Side-chain swaps in a nanobody designed against a Spartinivicinus DUF503 protein

The starting design is a 123-residue nanobody (VHH) that sits across a helix, a strand and nearby loops of its target, a DUF503 domain-containing protein from Spartinivicinus.

Target sequence: MVIQLLTLFFHLPGCRSLKEKRSRLGGLKDKFGRVTNVAITESDFHDLHQQAEWSVIIMAKDQSTVDRIIAQLELTIDQLDVLLIKITRERL

Starting nanobody: QVQLQESGGGLVQAGGSLRLSCAASERTLNIKAMGWFRQAPGREREFLAQIKLSNGKTYYAESVKDRTTISRDNAKNTVYLEMNNLNADDTGIYFCAARESLIVGKGGVEFYWGQGTQVTVSS

Modelled complex:
């Protein structure tokens, strides 16, 4: 059993409202918020327009399954109107 | 391991333009974005521009977006920064940065930094 915590740090250049911020990042919650072995939420900078921190917990039987989910997450992030500027990974 | 080589810095007159280039030492499919930062003397490094390599989408700091362009040449693993209407506040060291894929490494995503190139704007 593998449990990993990812912390994702985003910059949103030109973002001028919290409504716009939610629109740029909403694809993460929409795509991963209903996946049984993934928990995902915004974890800091809630009131800032141009910064976001999101936390993701992935639980799977092995590291290769976790890595496949991370690859799907990255594919989603690459299509969003946001910049990923830092990530941390921690095995729990 | 990605190595980044900046070029195009130097002395520029106020009102002039700069064009910097940054070449990645190896063609690697793991680089997902490249960008530019700068650091003025006594200040923190500040974001200027970034381009996503997967789709070519560009992003700019608000303070410079009206006079700055980031672009790429996929064939050469090279990104460029063009900035117009320079003033003394634009003096500093300009750094290229690259972001690798999330699935590389255990400790997180690392930005790889070039050594920097000095730009000095004279009045």
């Amino acid at each position: 059993m593998v449990i990993q915590l990812l912390t994702l740090f985003f910059h949103l250049p030109g973002c001028r409202s919290l409504k716009e911020k939610r629109s740029r990042l909403g694809g993460l919650k929409d795509k991963f918020g209903r996946v049984t072995n993934v928990a995902i939420t915004e974890s800091d900078f809630h009131d800032l327009h141009q910064q976001a921190e999101w936390s993701v917990i992935i639980m799977a039987k092995d590291q290769s399954t976790v890595d496949r989910i991370i690859a799907q997450l990255e594919l989603t992030i690459d299509q969003l109107d946001v910049l990923l500027i830092k990530i941390t990974r921690e095995r729990l | 391991q990605v190595q980044l080589q900046e070029s195009g810095g130097g002395l520029v007159q106020a009102g002039g333009s700069l064009r910097l280039s940054c070449a990645a030492s190896e063609r690697t499919l793991n680089i997902k974005a490249m960008g530019w930062f700068r650091q003025a003397p006594g200040r923190e490094r500040e974001f200027l521009a970034q381009i996503k390599l997967s789709n070519g989408k560009t992003y700019y700091a608000e303070s410079v977006k009206d006079r700055t362009t980031i672009s790429r040449d996929n064939a050469k693993n090279t990104v460029y920064l063009e900035m117009n209407n320079l003033n003394a506040d634009d003096t500093g060291i300009y750094f290229c940065a690259a972001r690798e894929s999330l699935i590389v490494g255990k400790g997180g995503v690392e930005f790889y930094w070039g050594q920097g190139t000095q730009v000095t704007v004279s009045s």

Numbering is sequential along each chain and follows no antibody scheme. The nanobody's CDR3 lies against target Ile70 and Glu74 on the helix and Leu84 to Arg89 on the strand. CDR2 meets the helix end and the following loop, around target Asp78 and Asp81, while framework Phe47 rests on target His11, Pro13 and Leu83. All structures and outcomes here come from computation, and none has been measured. Every swap is in the nanobody, and each candidate is made from and compared with the best design so far, called the template.

Lys52Thr/Glu100Arg underperforms the starting design in silico. No reliable pose emerges, and the swaps cannot be separated. In the template, CDR3 Glu100 only grazes the target, whereas CDR2 Lys52 hydrogen bonds to the backbone of target Ile77, Asp78, Leu80 and Val82. Threonine is probably too short to cap the helix end in this way.

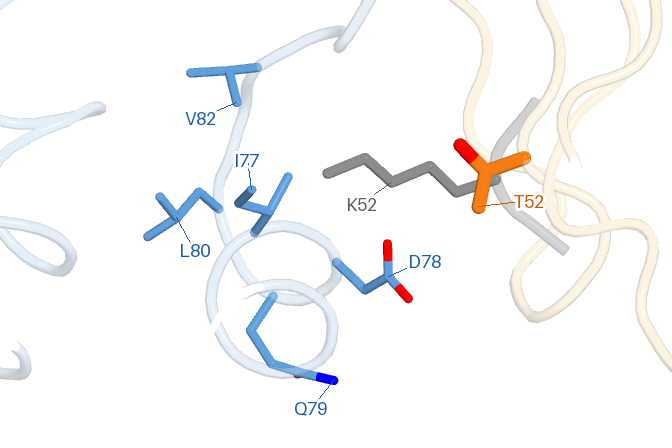
Lys52Thr near target Ile77, Asp78, Leu80 and Val82, with the old side chain gray, the new one orange and target residues blue. Each close-up shows one of several predicted models, with close polar atoms joined by dashes; the text follows the consensus of the predictions, so the two can differ.

With Ser54Ala/Ser101Arg/Leu102Ala/Phe111Val, computed binding goes down sharply, and the pose is uncertain. Ser54 has little contact to lose, but the template's Ser101 hydrogen bonds to target Glu74, Leu102 lies among target Ile70, Leu84 and Ile87, and Phe111 covers target Ile85. Shrinking two hydrophobic side chains while crowding position 101 plausibly undoes the CDR3 fit.

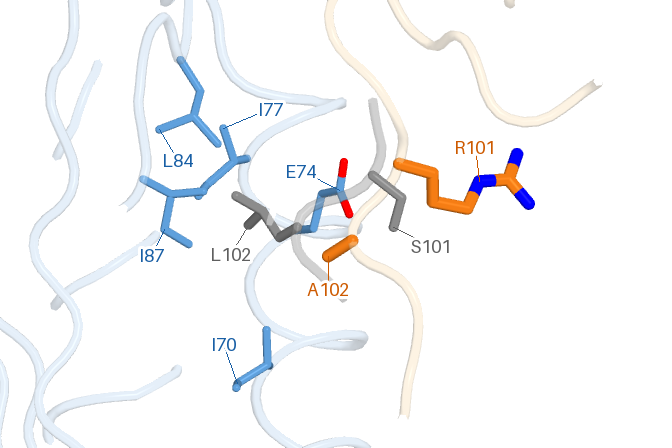
Leu102Ala and Ser101Arg beside target Ile70, Glu74, Leu84 and Ile87.

Ser54Pro/Lys57Glu/Ser101Asn/Phe111Leu scores far below the template. It too lacks a dependable pose. One likely liability is Glu57, which puts a negative charge where CDR2 Lys57 forms a salt bridge with target Asp81, although the other swaps may contribute.

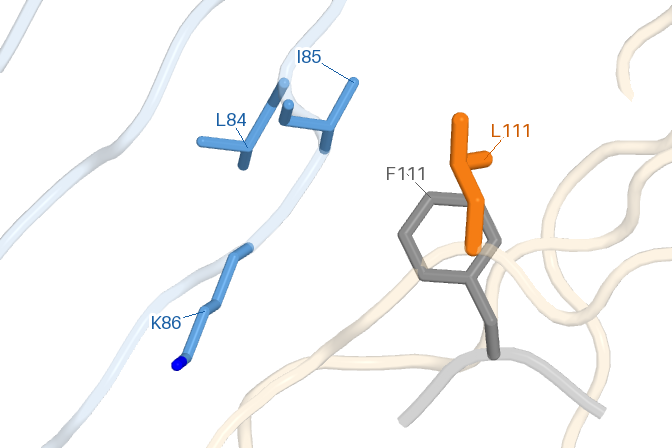
Phe111Leu next to target Leu84, Ile85 and Lys86.

Lys57Arg leaves predicted affinity about the same. Arginine keeps the salt bridge to target Asp81 and also presses against that residue, while the backbone of CDR3 Gly105 loses a hydrogen bond to target Arg89. Either positive side chain appears to serve, and the template keeps lysine.

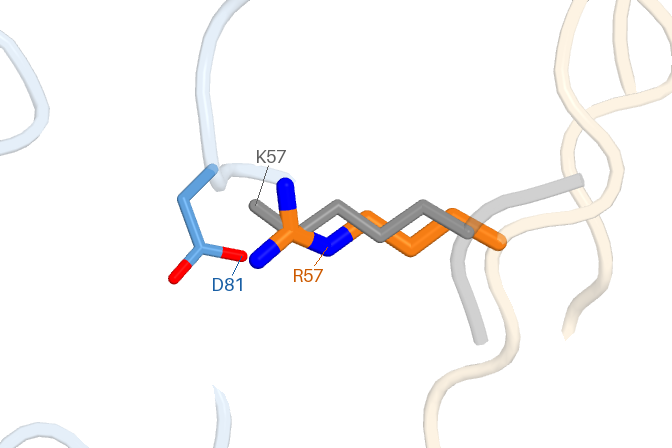
Lys57Arg facing target Asp81.

Lys32Arg/Gln50Phe outperforms the template in silico and replaces it. In CDR1, Lys32 only leans on target Glu74, whereas Arg32 adds salt bridges to Glu74 and Asp78. In CDR2, Phe50 touches target Leu83, as glutamine does. The new charge pairs on this acidic helix face are a plausible cause, but neither swap is tested alone here.

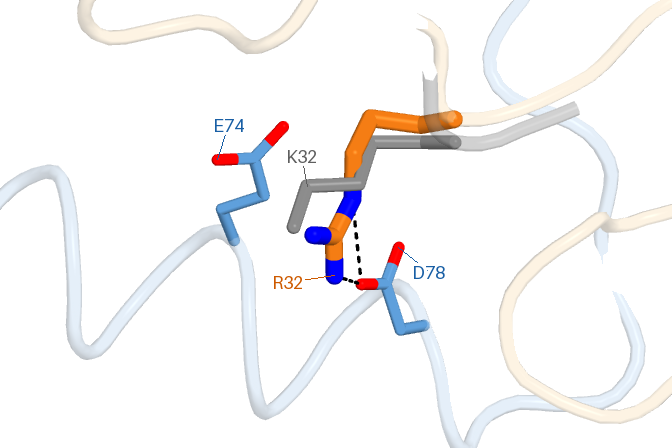
Lys32Arg beside target Glu74 and Asp78.

Phe50Ser increases predicted affinity, and this candidate becomes the template. Serine still touches target Leu83, while nanobody Lys52 gains packing against target Asp78 and Phe111 against target Leu84. The ring is evidently dispensable, and a small side chain may let its neighbours settle closer.

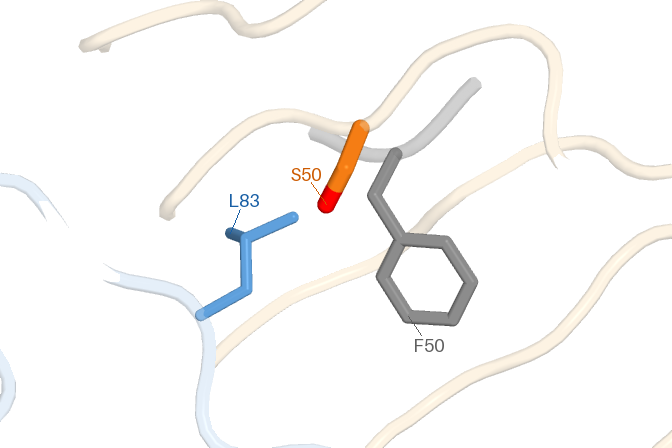
Phe50Ser against target Leu83.

Ile103Leu scores below the template. Leucine keeps this CDR3 position's contacts with target Ile70 and Ala71 and also reaches Asp67, but nanobody Phe111 comes away from target Leu84. The altered branching may shift the loop slightly, so wider contact need not mean a better fit.

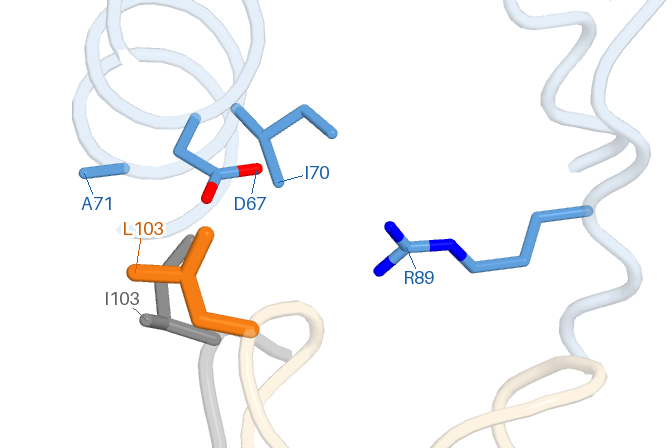
Ile103Leu near target Asp67, Ile70 and Ala71.

For Leu102Ile, computed binding goes down, and the swap is set aside. Both isomers nestle against target Ile70, Glu74, Leu84 and Ile87, with backbone hydrogen bonds to Glu74 and Arg89. The contacts do not explain the loss.

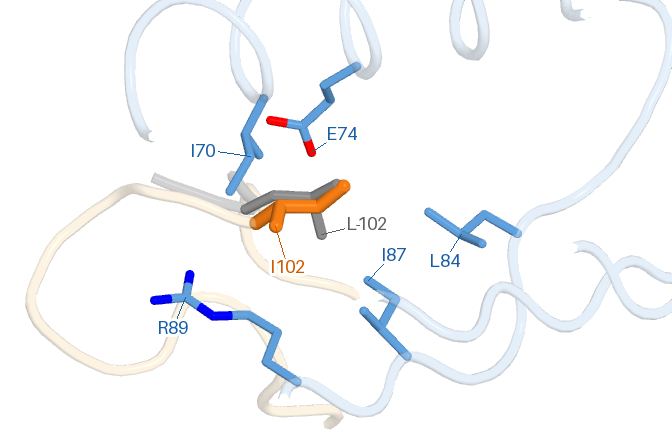
Leu102Ile among target Ile70, Glu74, Leu84, Ile87 and Arg89.

Leu102Ile/Gly105Val/Gly108Thr/Phe111Tyr scores above the template, and all four swaps are carried forward. Where the glycines scarcely reach the target, Val105 packs against target Ile87, and Thr108 contacts target Lys86 and hydrogen bonds to Thr88. Ile102 now also reaches target Leu6, while Tyr111 keeps target Ile85 but leaves Leu84 and Lys86. Nanobody Arg99 trades its salt bridge with target Asp78 for a hydrogen bond to the Leu84 backbone. Since Leu102Ile alone underperforms, the gain presumably comes from the other swaps or from the combination.

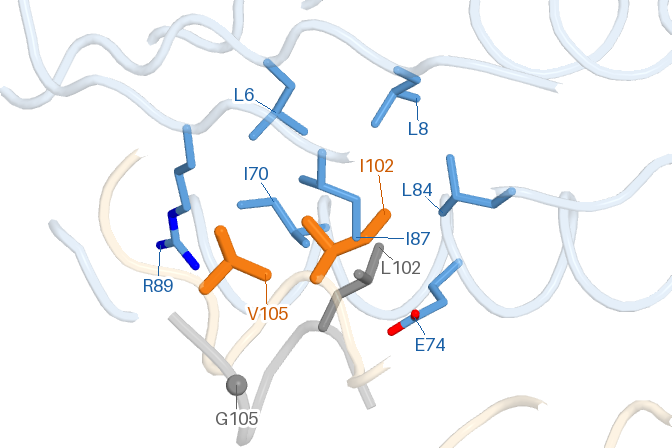
Leu102Ile and Gly105Val near target Leu6, Ile70, Leu84 and Ile87.

Arg32Lys leaves computed binding essentially level, and arginine stays. Position 32 loses its salt bridges to target Glu74 and Asp78, but nanobody Arg99 regains its own to Asp78. This compensation may explain why the reversion matters little in this template.

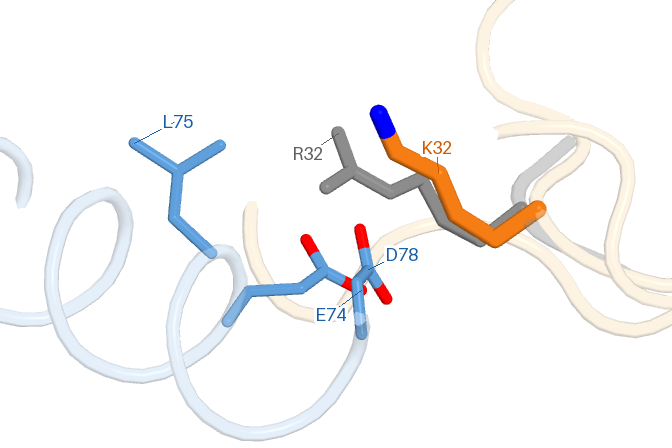
Arg32Lys beside target Glu74 and Asp78.

Ile103Val scores about even with the template and is not adopted. Valine keeps the contact with target Ile70 and the backbone hydrogen bond to target Arg89, and touches Ala71 instead of Asp67. Like isoleucine and unlike leucine, it branches at the beta carbon, which may suit this site.

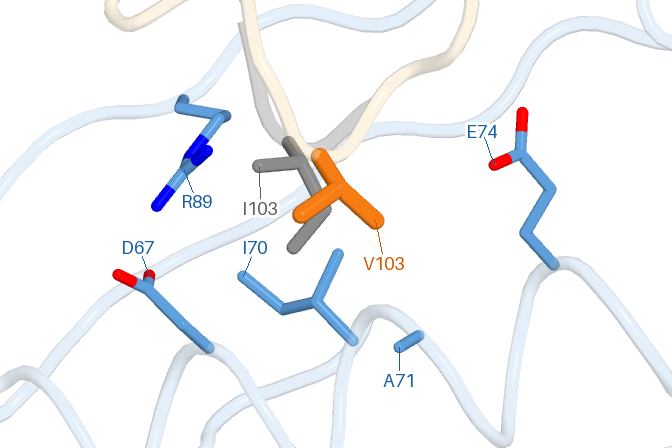
Ile103Val near target Asp67, Ile70, Ala71 and Arg89.

Predicted affinity decreases with Asn55Ser/Ile103Thr/Glu110Asp/Tyr111Phe. CDR2 Ser55 loses asparagine's hydrogen bond to the backbone of target Asp78, and polar Thr103 gives up target Asp67 and Ile70 for Ala71. CDR3 Asp110 touches target Lys86 without glutamate's salt bridge, while Phe111 still covers target Ile85. Shorter reach at positions 55 and 110 may contribute, but no swap is isolated.

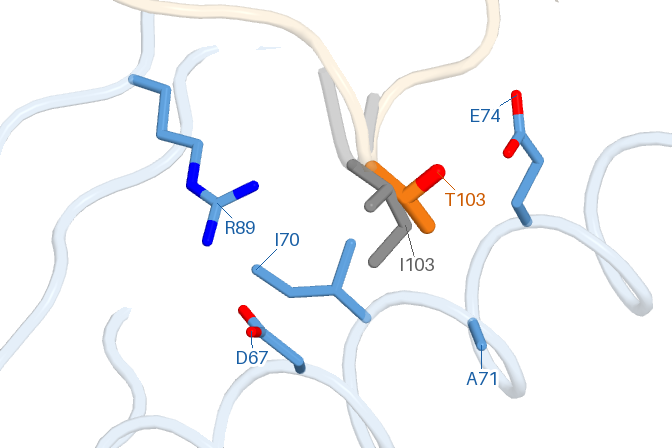
Ile103Thr near target Asp67, Ile70 and Ala71.

Lys52Gln/Glu110Asn underperforms the template by a wide margin in silico. Gln52 merely brushes target Asp78, with none of lysine's backbone hydrogen bonds, and Asn110 has no charge to pair with target Lys86. Nanobody Lys57 and Tyr59 also lose their polar links to target Asp81. Both swaps remove a charge, and the wider losses suggest that Lys52 helps hold CDR2 in place.

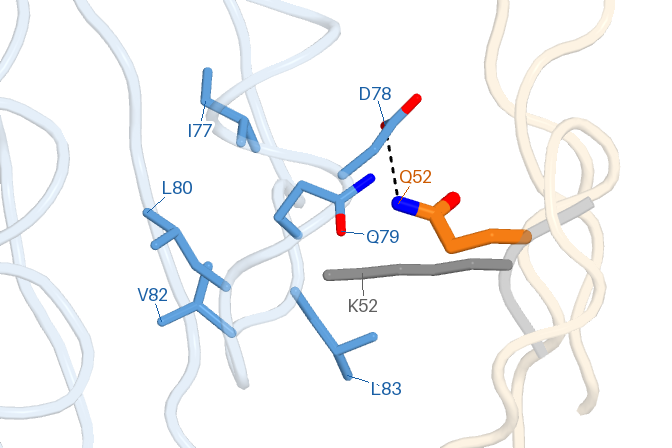
Lys52Gln by target Ile77, Asp78, Leu80 and Val82.

Thr108Ile makes little difference to predicted affinity, so threonine remains. Isoleucine replaces the hydrogen bond to target Thr88 with packing and leaves target Lys86. Nanobody Val109 gains contact with target Ile87, while Ile102 loses target Leu6 and Leu84. These changes seem to cancel, suggesting that the hydroxyl is not essential.

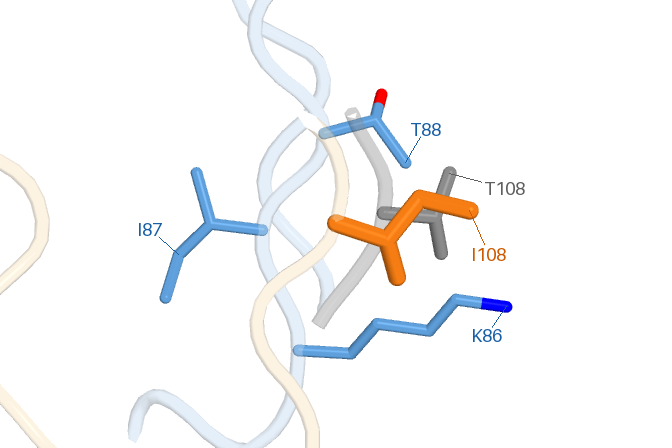
Thr108Ile alongside target Lys86, Ile87 and Thr88.

Lys57Arg/Tyr59Lys/Ser101Leu/Ile103Val sends computed binding steeply down. Arg57 turns from target Asp81 to Gln79, and Val103 keeps isoleucine's contacts. CDR2 Lys59 touches only target Asp81, whereas tyrosine also covers Pro13 and Leu83 and hydrogen bonds to Asp81 and the Leu80 backbone. Leu101 cannot make serine's hydrogen bond to target Glu74. Because Lys57Arg and Ile103Val are each about neutral alone, the swaps at 59 and 101 are the likelier causes.

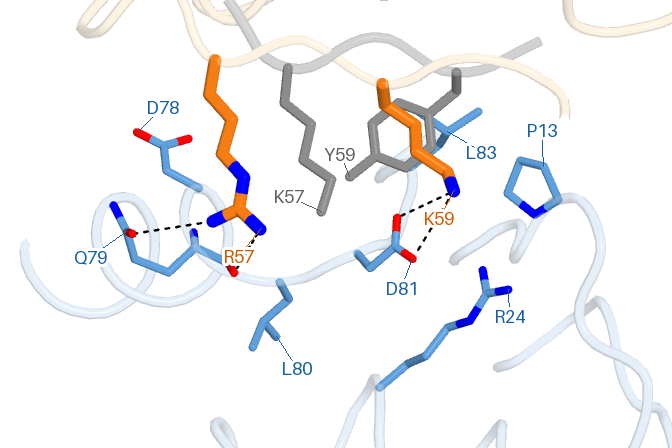
Tyr59Lys and Lys57Arg near target Pro13, Gln79, Leu80, Asp81 and Leu83.

Arg32Tyr/Lys57Glu/Ile103Trp/Thr108Met scores far below the template. No trustworthy pose is available to explain it. The swaps remove positive charges that pair with target Glu74, Asp78 and Asp81, again put glutamate at position 57, and add bulk at 103 and 108. Repulsion and crowding are both possible.

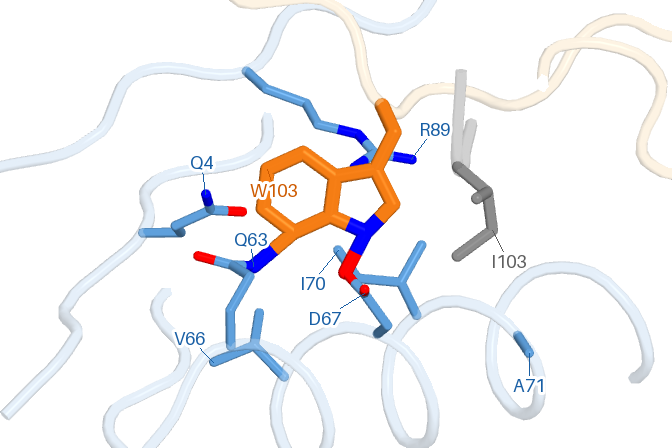
Ile103Trp near target Val66, Asp67, Ile70 and Ala71.

With Glu110Arg, predicted affinity decreases greatly. Arginine still lies against target Lys86, but a salt bridge gives way to two positive charges side by side, and nanobody Thr108 loses its hydrogen bond to target Thr88. This single swap points to a need for negative charge here, in keeping with the earlier candidate carrying Asn110.

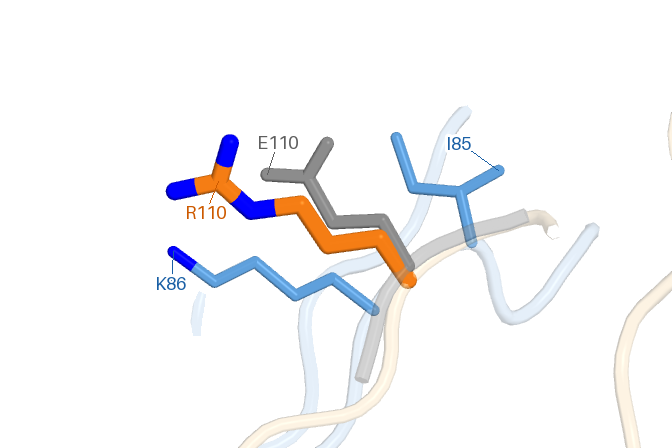
Glu110Arg beside target Ile85 and Lys86.

Val109Phe makes computed binding go up, and it enters the template. Both residues form a backbone-to-backbone hydrogen bond with target Ile87, pairing CDR3 with the target strand. No new side-chain contact accounts for the gain, though the ring might steady the loop.

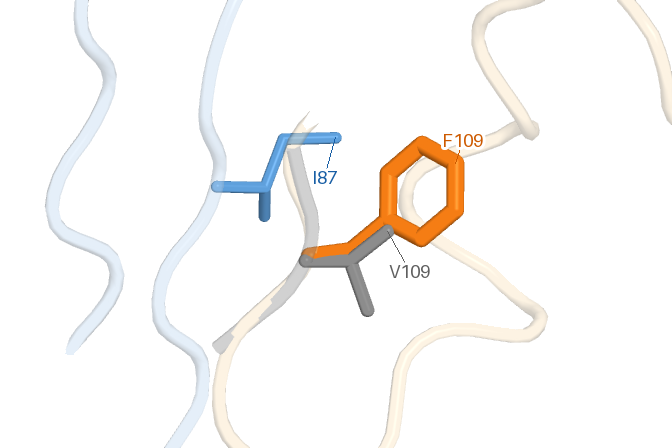
Val109Phe next to target Ile87.

This last template is the best design overall. It scores far above the start, has a confidently predicted interface, and carries Lys32Arg/Gln50Ser/Leu102Ile/Gly105Val/Gly108Thr/Val109Phe/Phe111Tyr.

Final nanobody: QVQLQESGGGLVQAGGSLRLSCAASERTLNIRAMGWFRQAPGREREFLASIKLSNGKTYYAESVKDRTTISRDNAKNTVYLEMNNLNADDTGIYFCAARESIIVVKGTFEYYWGQGTQVTVSS

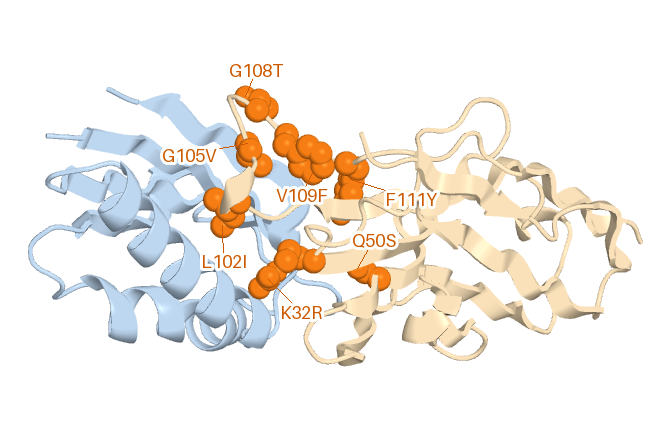
The whole final complex, with the target pale blue, the nanobody pale orange and side chains that differ from the start as orange spheres.

For this target, the predictions favor a binder that matches charges on either side of a hydrophobic patch. At the acidic helix and loop, they favor nanobody Lys52 capping the helix end, lysine or arginine at 57 opposite target Asp81, and positive side chains at 32 and 99 near target Glu74 and Asp78. Nanobody Asn55, Tyr59 and Ser101 supply hydrogen bonds there, and serine is preferred to phenylalanine at 50. On the strand side, the clearest preference is for nanobody Glu110 opposite target Lys86.

Between these, the predictions favor a branched hydrophobic residue at 102 against target Ile70, Leu84 and Ile87, with isoleucine or valine at 103. They also favor CDR3 backbone pairing with target Ile87 and Arg89, phenylalanine at 109 and, as a group, Val105, Thr108 and Tyr111. Positive charge at 110 and leucine at 103 are best avoided. On the weaker evidence of combined swaps, so are negative charge at 57, shortening the side chain at 110, and replacing Lys52, Tyr59 or Ser101.